# Design review: an antibody Fv against a Verrucomicrobiales lipoprotein

The surface this antibody Fv covers on its target, a Verrucomicrobiales lipoprotein, is a stretch of strand mixing glutamates with small hydrophobic residues, together with nearby loops that carry a proline and several lysines. All structures and outcomes here are computed predictions, with no experimental check.

Target sequence: MLRLLASLTVCLTLAGCLGSECVNEVSEVLESPDGTKKIVVFSRNCGATTGFNTQASIIETKQKLPDAGGNAFVVDKGTAKVSWKKDGGVAVVFDRGVRVFKKEPAVSGVAIEYREE

Starting design: VH: DVQLQESGPSLVKPSQTLSLTCSVTGDSIDNQPWSWIRKFPGNRLEYMGYVNVLDKPHYNPSLKSRISITRDTSKNQYYLDLNSVTTEDTATYYCANRNGVYWGQGTLVTVSA VL: DIVLTQSPATLSVTPGNSVSLSCRASQSIDYELHWYQQKSHESPRLLIKYNKNRASGIPSRFRGRGRGTRFRLSINSVETEDFGMYFCQQGGEPLRTFGGGTKLEIK

This is the structural model for those sequences.
Amino acid sequence: MLRLLASLTVCLTLAGCLGSECVNEVSEVLESPDGTKKIVVFSRNCGATTGFNTQASIIETKQKLPDAGGNAFVVDKGTAKVSWKKDGGVAVVFDRGVRVFKKEPAVSGVAIEYREE
Amino acid sequence: DVQLQESGPSLVKPSQTLSLTCSVTGDSIDNQPWSWIRKFPGNRLEYMGYVNVLDKPHYNPSLKSRISITRDTSKNQYYLDLNSVTTEDTATYYCANRNGVYWGQGTLVTVSA
Amino acid sequence: DIVLTQSPATLSVTPGNSVSLSCRASQSIDYELHWYQQKSHESPRLLIKYNKNRASGIPSRFRGRGRGTRFRLSINSVETEDFGMYFCQQGGEPLRTFGGGTKLEIK
């Protein structure tokens, strides 16, 4: 009786594995003027409902990108162009209309300027 | 639009210094790192090194005793000097930005007695 | 030093068919792999950056895949303009290196 109930039970236990599988897909890496830091621009896909997003982390040049969300900014509904200024700060230009989830004014002593265009 | 142009001698004698210039138009060399790459006969590419916006060079370890990469921001040029060349330095030399988006046309340098 | 080994050295294909080119790194380079095309008498052209991201103006028939030590460049429906040399490059620290190249030629 009710092999459908056993199938539903198995599906429910397998469903508990969703939502924790995220993959960072890097699109750009820019080294700081002095070579000690880098900004890594990426998207983070966390399963079937993940839409397009653009994130960035500022980390040490020799550090691997952590399996985590961006430490500098997280946006969707558009992309970002990033650059290092000669003074060691970062400039970020978002597409007009992005939705912002995180927008830090500084990371690890690196000042970040944001604008939309 | 960014353009790069290599210039320098096409023939260099063994033991001499190979000196090349890259002239950059369409952007300031202060805005990003710039590199030198060479292609040997037989289609092998070698990354020689780059210089960053603070004039700090980064060299291929196999060349580190012979290579110098420098900049002149007033002329918007950067340079390759490779000392003590041998016939094994015969190659096409390219300038490029560090991330490989912009390349010069390349210049063949032959090292021959 | 990180050594990149490309295979095959030569790949013959009839236009319209699809191919896949291999690049193997001697140690993990994560996502720090780039692909270049060089046609006869031309400068190298950046195709794919950071394993999967097509450079500006690169047709969608070029696709990169892989992670860690094993990477592939796929070309769907090869066009006559695609024949030439293909190089992988690792862009990690402290210095970039190139693979030995794969020659894509007409069958």

Binder residues are marked HC (heavy chain) or LC (light chain), and unmarked residues are the target's. Numbering runs sequentially along each chain and follows no antibody scheme.

At the start, the LC lies along E25 to V29 and reaches K62 and L65, while the HC covers E31, P33, D34 and K86. Each round mutates the baseline, the best design so far, and is compared with it.

## Round 1: HC N99->Q + LC N53->R

HC N99, in CDR-H3, grazes E28. LC N53, in CDR-L2, hydrogen-bonds to the V26 backbone and rests on S27. The predicted effect on binding is favorable, and both mutations enter the baseline.

The longer glutamine brushes E28, V29 and L30, while the arginine keeps S27 but loses the hydrogen bond. These contacts do not clearly explain the gain, and neither mutation can be credited alone.

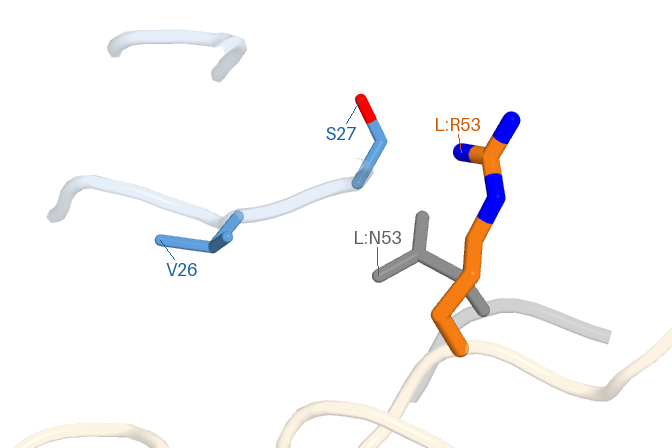
LC N53->R beside V26 and S27, with the old side chain gray, the new one orange and target residues blue. These views use one predicted model apiece and draw its polar contacts as dashes; the discussion ignores those that don't recur across predictions.

## Round 2: HC N52->V + LC E93->K

HC N52, in CDR-H2, hydrogen-bonds to the P33 backbone, and LC E93, in CDR-L3, just reaches K62. Relative to the baseline, the pair greatly reduces predicted binding.

The variant has no reliable placement on the target. Valine's side chain cannot hydrogen-bond, and the new lysine may repel K62, so either or both could be responsible.

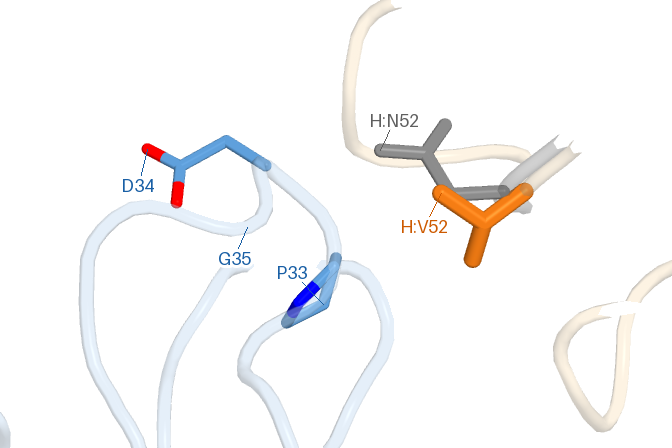
HC N52->V near P33, D34 and G35, with the variant laid onto the earlier pose.

## Round 3: LC Y50->M

LC Y50, in CDR-L2, lies across V26, S27, E28 and V29 and hydrogen-bonds to the V29 backbone. Methionine produces weaker predicted binding and is dropped.

It covers the same residues, and LC D30 gains contact with K64, but the hydrogen bond is gone. Flexible nonpolar packing seems a poor substitute for tyrosine's ring and hydroxyl.

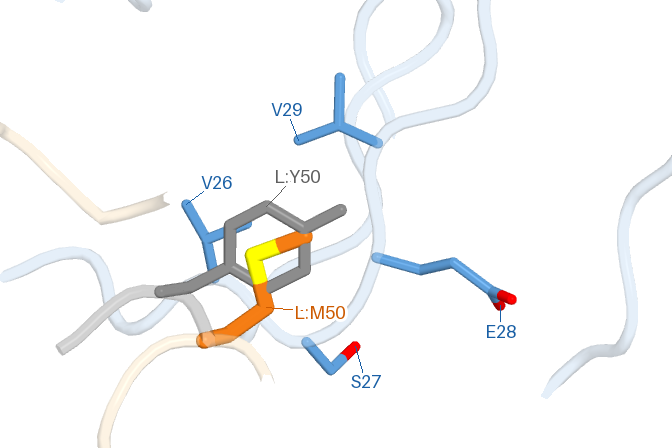
LC Y50->M against V26 through V29.

## Round 4: LC N51->I

LC N51, also in CDR-L2, has no persistent contact with the target. Modelling suggests better binding with isoleucine, which joins the baseline.

Isoleucine stays off the target too, but LC D30 now meets K64, and LC K52 packs against E25, recovering a salt bridge seen in the starting design. The effect is probably indirect, perhaps through the branched side chain adjusting how the loop sits.

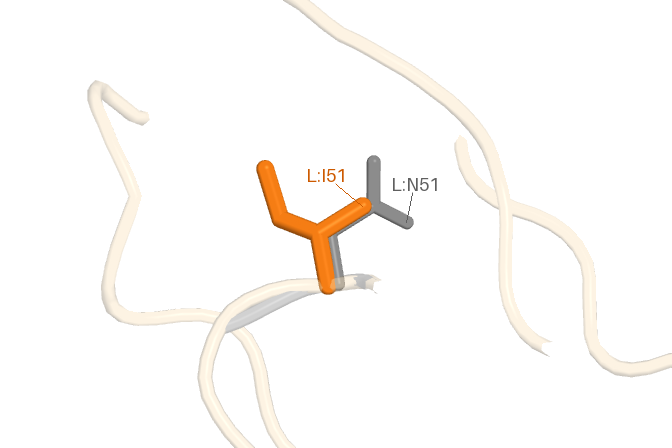
LC N51->I, with no target residue close enough to draw.

## Round 5: HC N52->G

This mutation removes the HC N52 side chain, at the position that hydrogen-bonds to the P33 backbone. It is predicted to reduce affinity, so asparagine stays.

Glycine makes no lasting contact. The lost bond is the likely cause, and added loop flexibility may contribute.

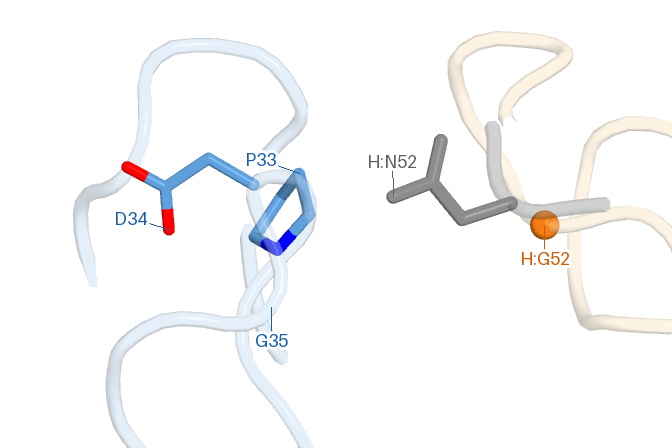
HC N52->G beside P33, D34 and G35.

## Round 6: LC K52->Y

LC K52, in CDR-L2, lies against E25 and forms a salt bridge with it. The computed call on tyrosine is neutral, and the baseline stands.

Tyrosine gives up E25 at no evident cost. That ion pair appears to add little, as is common when water competes for the charges, so it is unlikely to explain round 4 by itself.

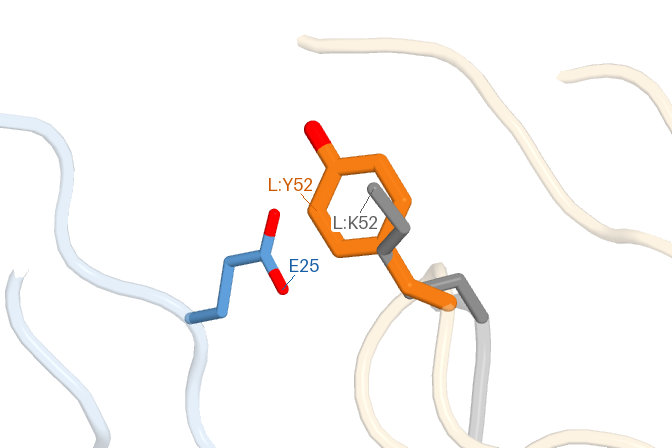
LC K52->Y near E25.

## Round 7: LC K52->R

The same lysine, paired with E25, now becomes arginine, which preserves the charge. This does essentially nothing to predicted binding, and lysine is retained.

Arginine touches E25 without a salt bridge, again suggesting that the bridge is dispensable.

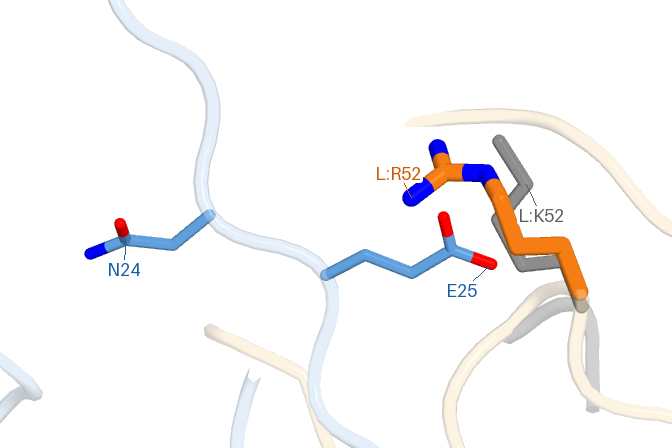
LC K52->R beside N24 and E25.

## Round 8: HC D30->A

HC D30, in CDR-H1, forms a salt bridge with K86. Alanine yields weaker modelled binding and is set aside.

It has no stable target contact, and a salt bridge gained between LC K49 and E28 does not make up the loss. Unlike the pairing at E25, the one at K86 appears to matter.

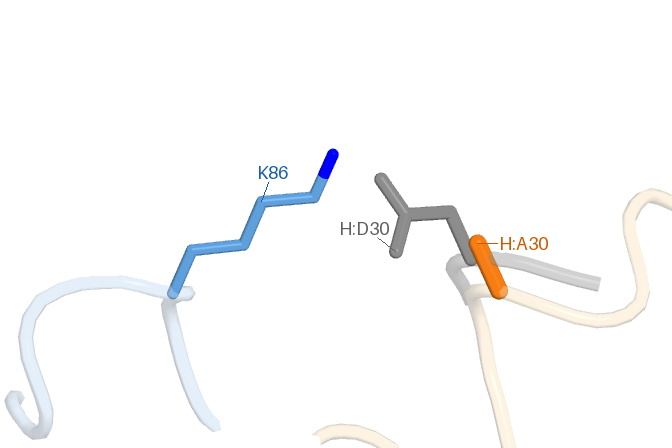
HC D30->A near K86.

## Round 9: HC Y50->N

HC Y50, in CDR-H2, hydrogen-bonds to E31. The prediction suggests poorer binding with asparagine, so tyrosine remains.

Asparagine is polar but probably too short to reach E31, and it holds no target contact. L65 also loses its backbone hydrogen bond with LC D30 and its packing with LC Y31, so the tyrosine may help seat the whole Fv.

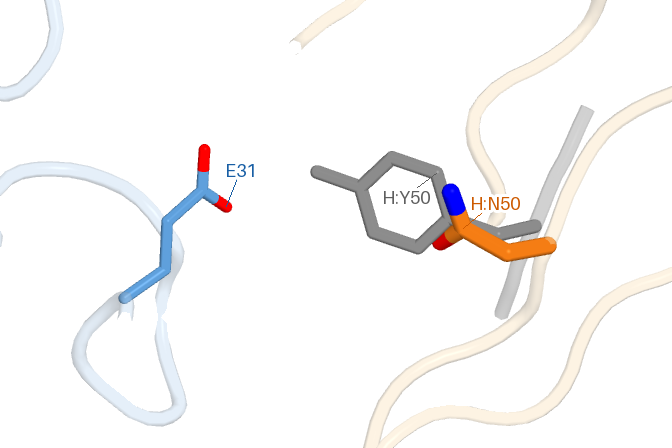
HC Y50->N near E31.

## Round 10: LC R53->K

LC R53, carried from round 1, rests on S27. Lysine is computed to be an affinity-neutral change, and the baseline keeps arginine.

Lysine also packs against S27, a role that either long, basic side chain can apparently fill.

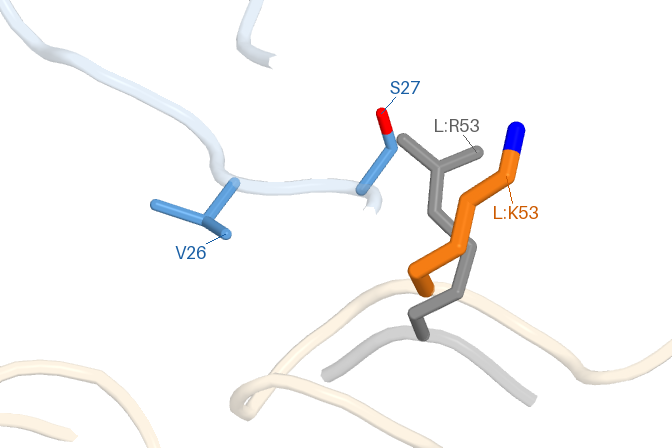
LC R53->K beside V26 and S27.

## Round 11: LC Y50->P

Proline replaces the tyrosine that spans V26 to V29 and bonds to the V29 backbone. The predicted effect on binding is strongly unfavorable, and the mutation is discarded.

No dependable pose emerges from which to read contacts. Proline lacks both the aromatic surface and the hydroxyl, and its constrained backbone may also distort CDR-L2.

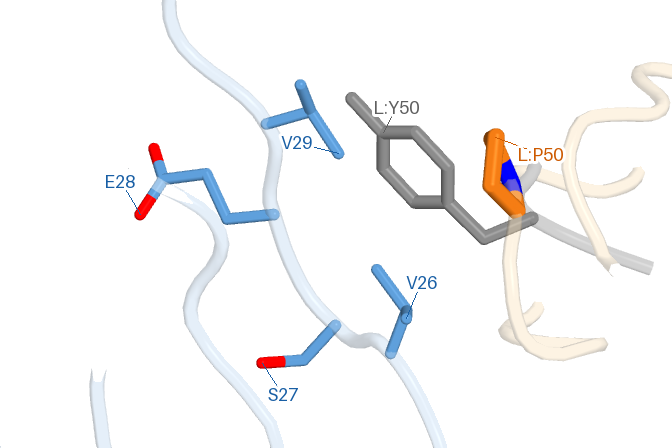
LC Y50->P by V26 through V29, with the variant laid onto the earlier pose.

## Round 12: LC E93->D

In this baseline, LC E93 only skims T61. Shortening it to aspartate leaves predicted binding about the same, so glutamate stays.

The aspartate sits near the like-charged E31. Repulsion might be expected, and the contacts do not explain why no penalty appears.

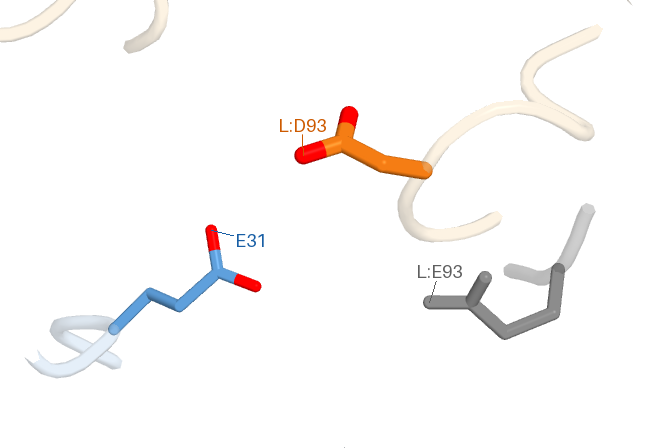
LC E93->D near E31, with the old binder laid onto the new pose.

## Round 13: LC Y50->W

Tryptophan puts a larger aromatic where LC Y50 covers V26 to V29 and bonds to the backbone. The result is weaker predicted binding, and tyrosine is kept.

Tryptophan retains V26, S27 and V29 but loses E28 and the hydrogen bond, while LC K52 stops packing on E25. Taken with methionine and proline, this suggests that the strand favors tyrosine's particular shape and hydroxyl placement over bulk alone.

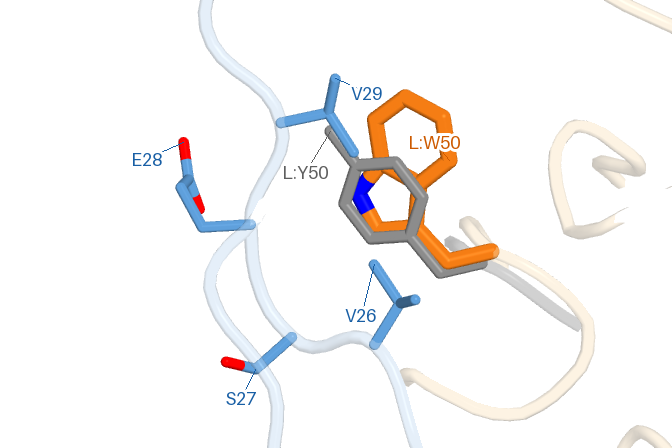
LC Y50->W against V26 through V29.

## Round 14: HC K56->R + LC E32->P

HC K56, in CDR-H2, lightly touches D34, and LC E32, in CDR-L1, grazes V29. Modelling suggests much poorer binding, and neither mutation is kept.

Arginine packs against D34, while proline has no steady contact. Disruption of CDR-L1 by proline is a plausible cause, but the two mutations are not tested separately.

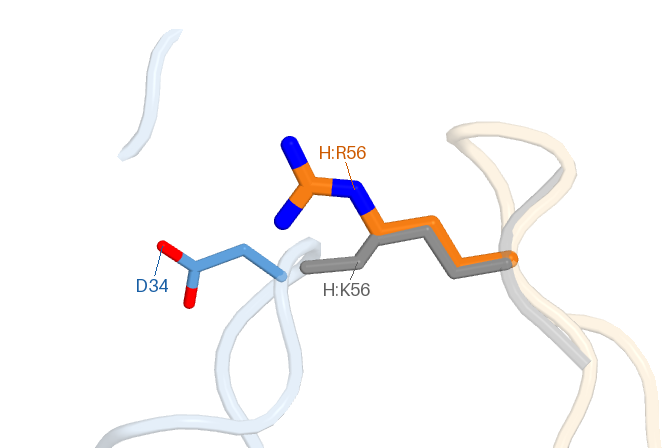
HC K56->R beside D34.

## Round 15: LC E93->S

Serine removes the charge from LC E93, whose contact with T61 is marginal. The change is predicted to be affinity-neutral and is not adopted.

Serine does not engage the target. Together with the aspartate result, this implies that the glutamate contributes little.

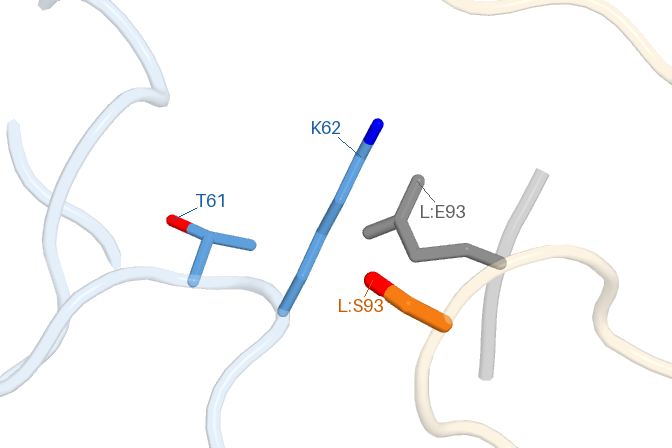
LC E93->S near T61 and K62.

## Round 16: LC G92->F

LC G92, in CDR-L3, has no side chain and no consistent target contact. The computed call on phenylalanine is strongly favorable, and it enters the baseline.

The new residue packs against Q63 and K64. Elsewhere, HC Q99 gains a hydrogen bond to the V29 backbone, LC Y31 meets N24, and LC E32 settles on V29. The ring probably fills open space beside the aliphatic parts of those loop residues, helping both chains sit more closely on the strand.

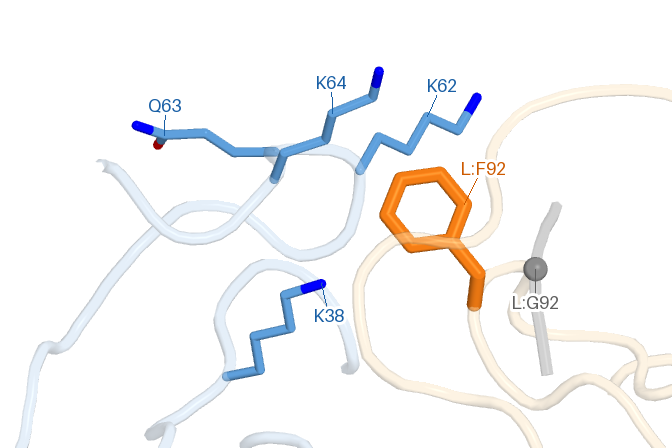
LC G92->F among K38, K62, Q63 and K64.

## The resulting design: HC N99->Q + LC N51->I + LC N53->R + LC G92->F

The best design combines the mutations of rounds 1, 4 and 16. It is predicted to bind far better than the starting design, and its interface is modelled with confidence.

Final design: VH: DVQLQESGPSLVKPSQTLSLTCSVTGDSIDNQPWSWIRKFPGNRLEYMGYVNVLDKPHYNPSLKSRISITRDTSKNQYYLDLNSVTTEDTATYYCANRQGVYWGQGTLVTVSA VL: DIVLTQSPATLSVTPGNSVSLSCRASQSIDYELHWYQQKSHESPRLLIKYIKRRASGIPSRFRGRGRGTRFRLSINSVETEDFGMYFCQQGFEPLRTFGGGTKLEIK

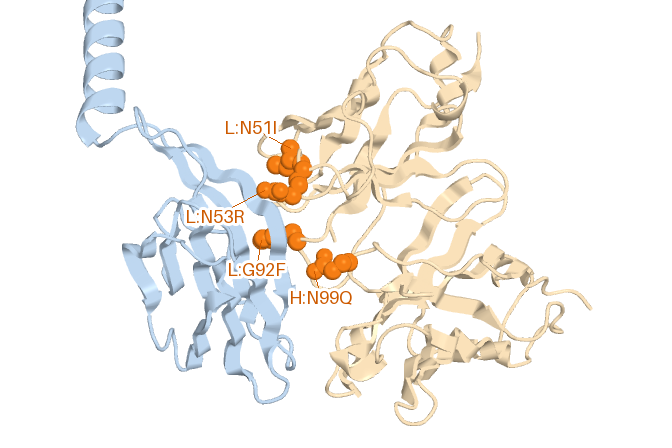
The whole final complex, with the target pale blue, the binder pale orange and side chains that differ from the start as orange spheres.

## What this target wants from a binder

Along the strand, the predictions favor tyrosine at both LC 50, for V26 to V29 and the V29 backbone, and HC 50, for E31. At the loops, they favor asparagine at HC 52 for the P33 backbone, an acid at HC 30 opposite K86, and phenylalanine at LC 92 against Q63 and K64. They also favor isoleucine at LC 51, just off the interface, and HC Q99 with LC R53 as a pair, where lysine can replace the arginine.

The final model also has salt bridges from HC R98 to E31 and from LC E32 to K38, with LC Y31 on N24, V26 and L65. None of these is tested in isolation, and neither is the like-charge approach of HC R71 to K86.

LC 52 and LC 93 tolerate the single mutations tried, but gain nothing from them. The predictions argue against trading the anchoring hydrogen bonds for bulk, shortening the side chains that reach E31, P33 and K86, and placing proline at LC 50 or, less certainly, at LC 32.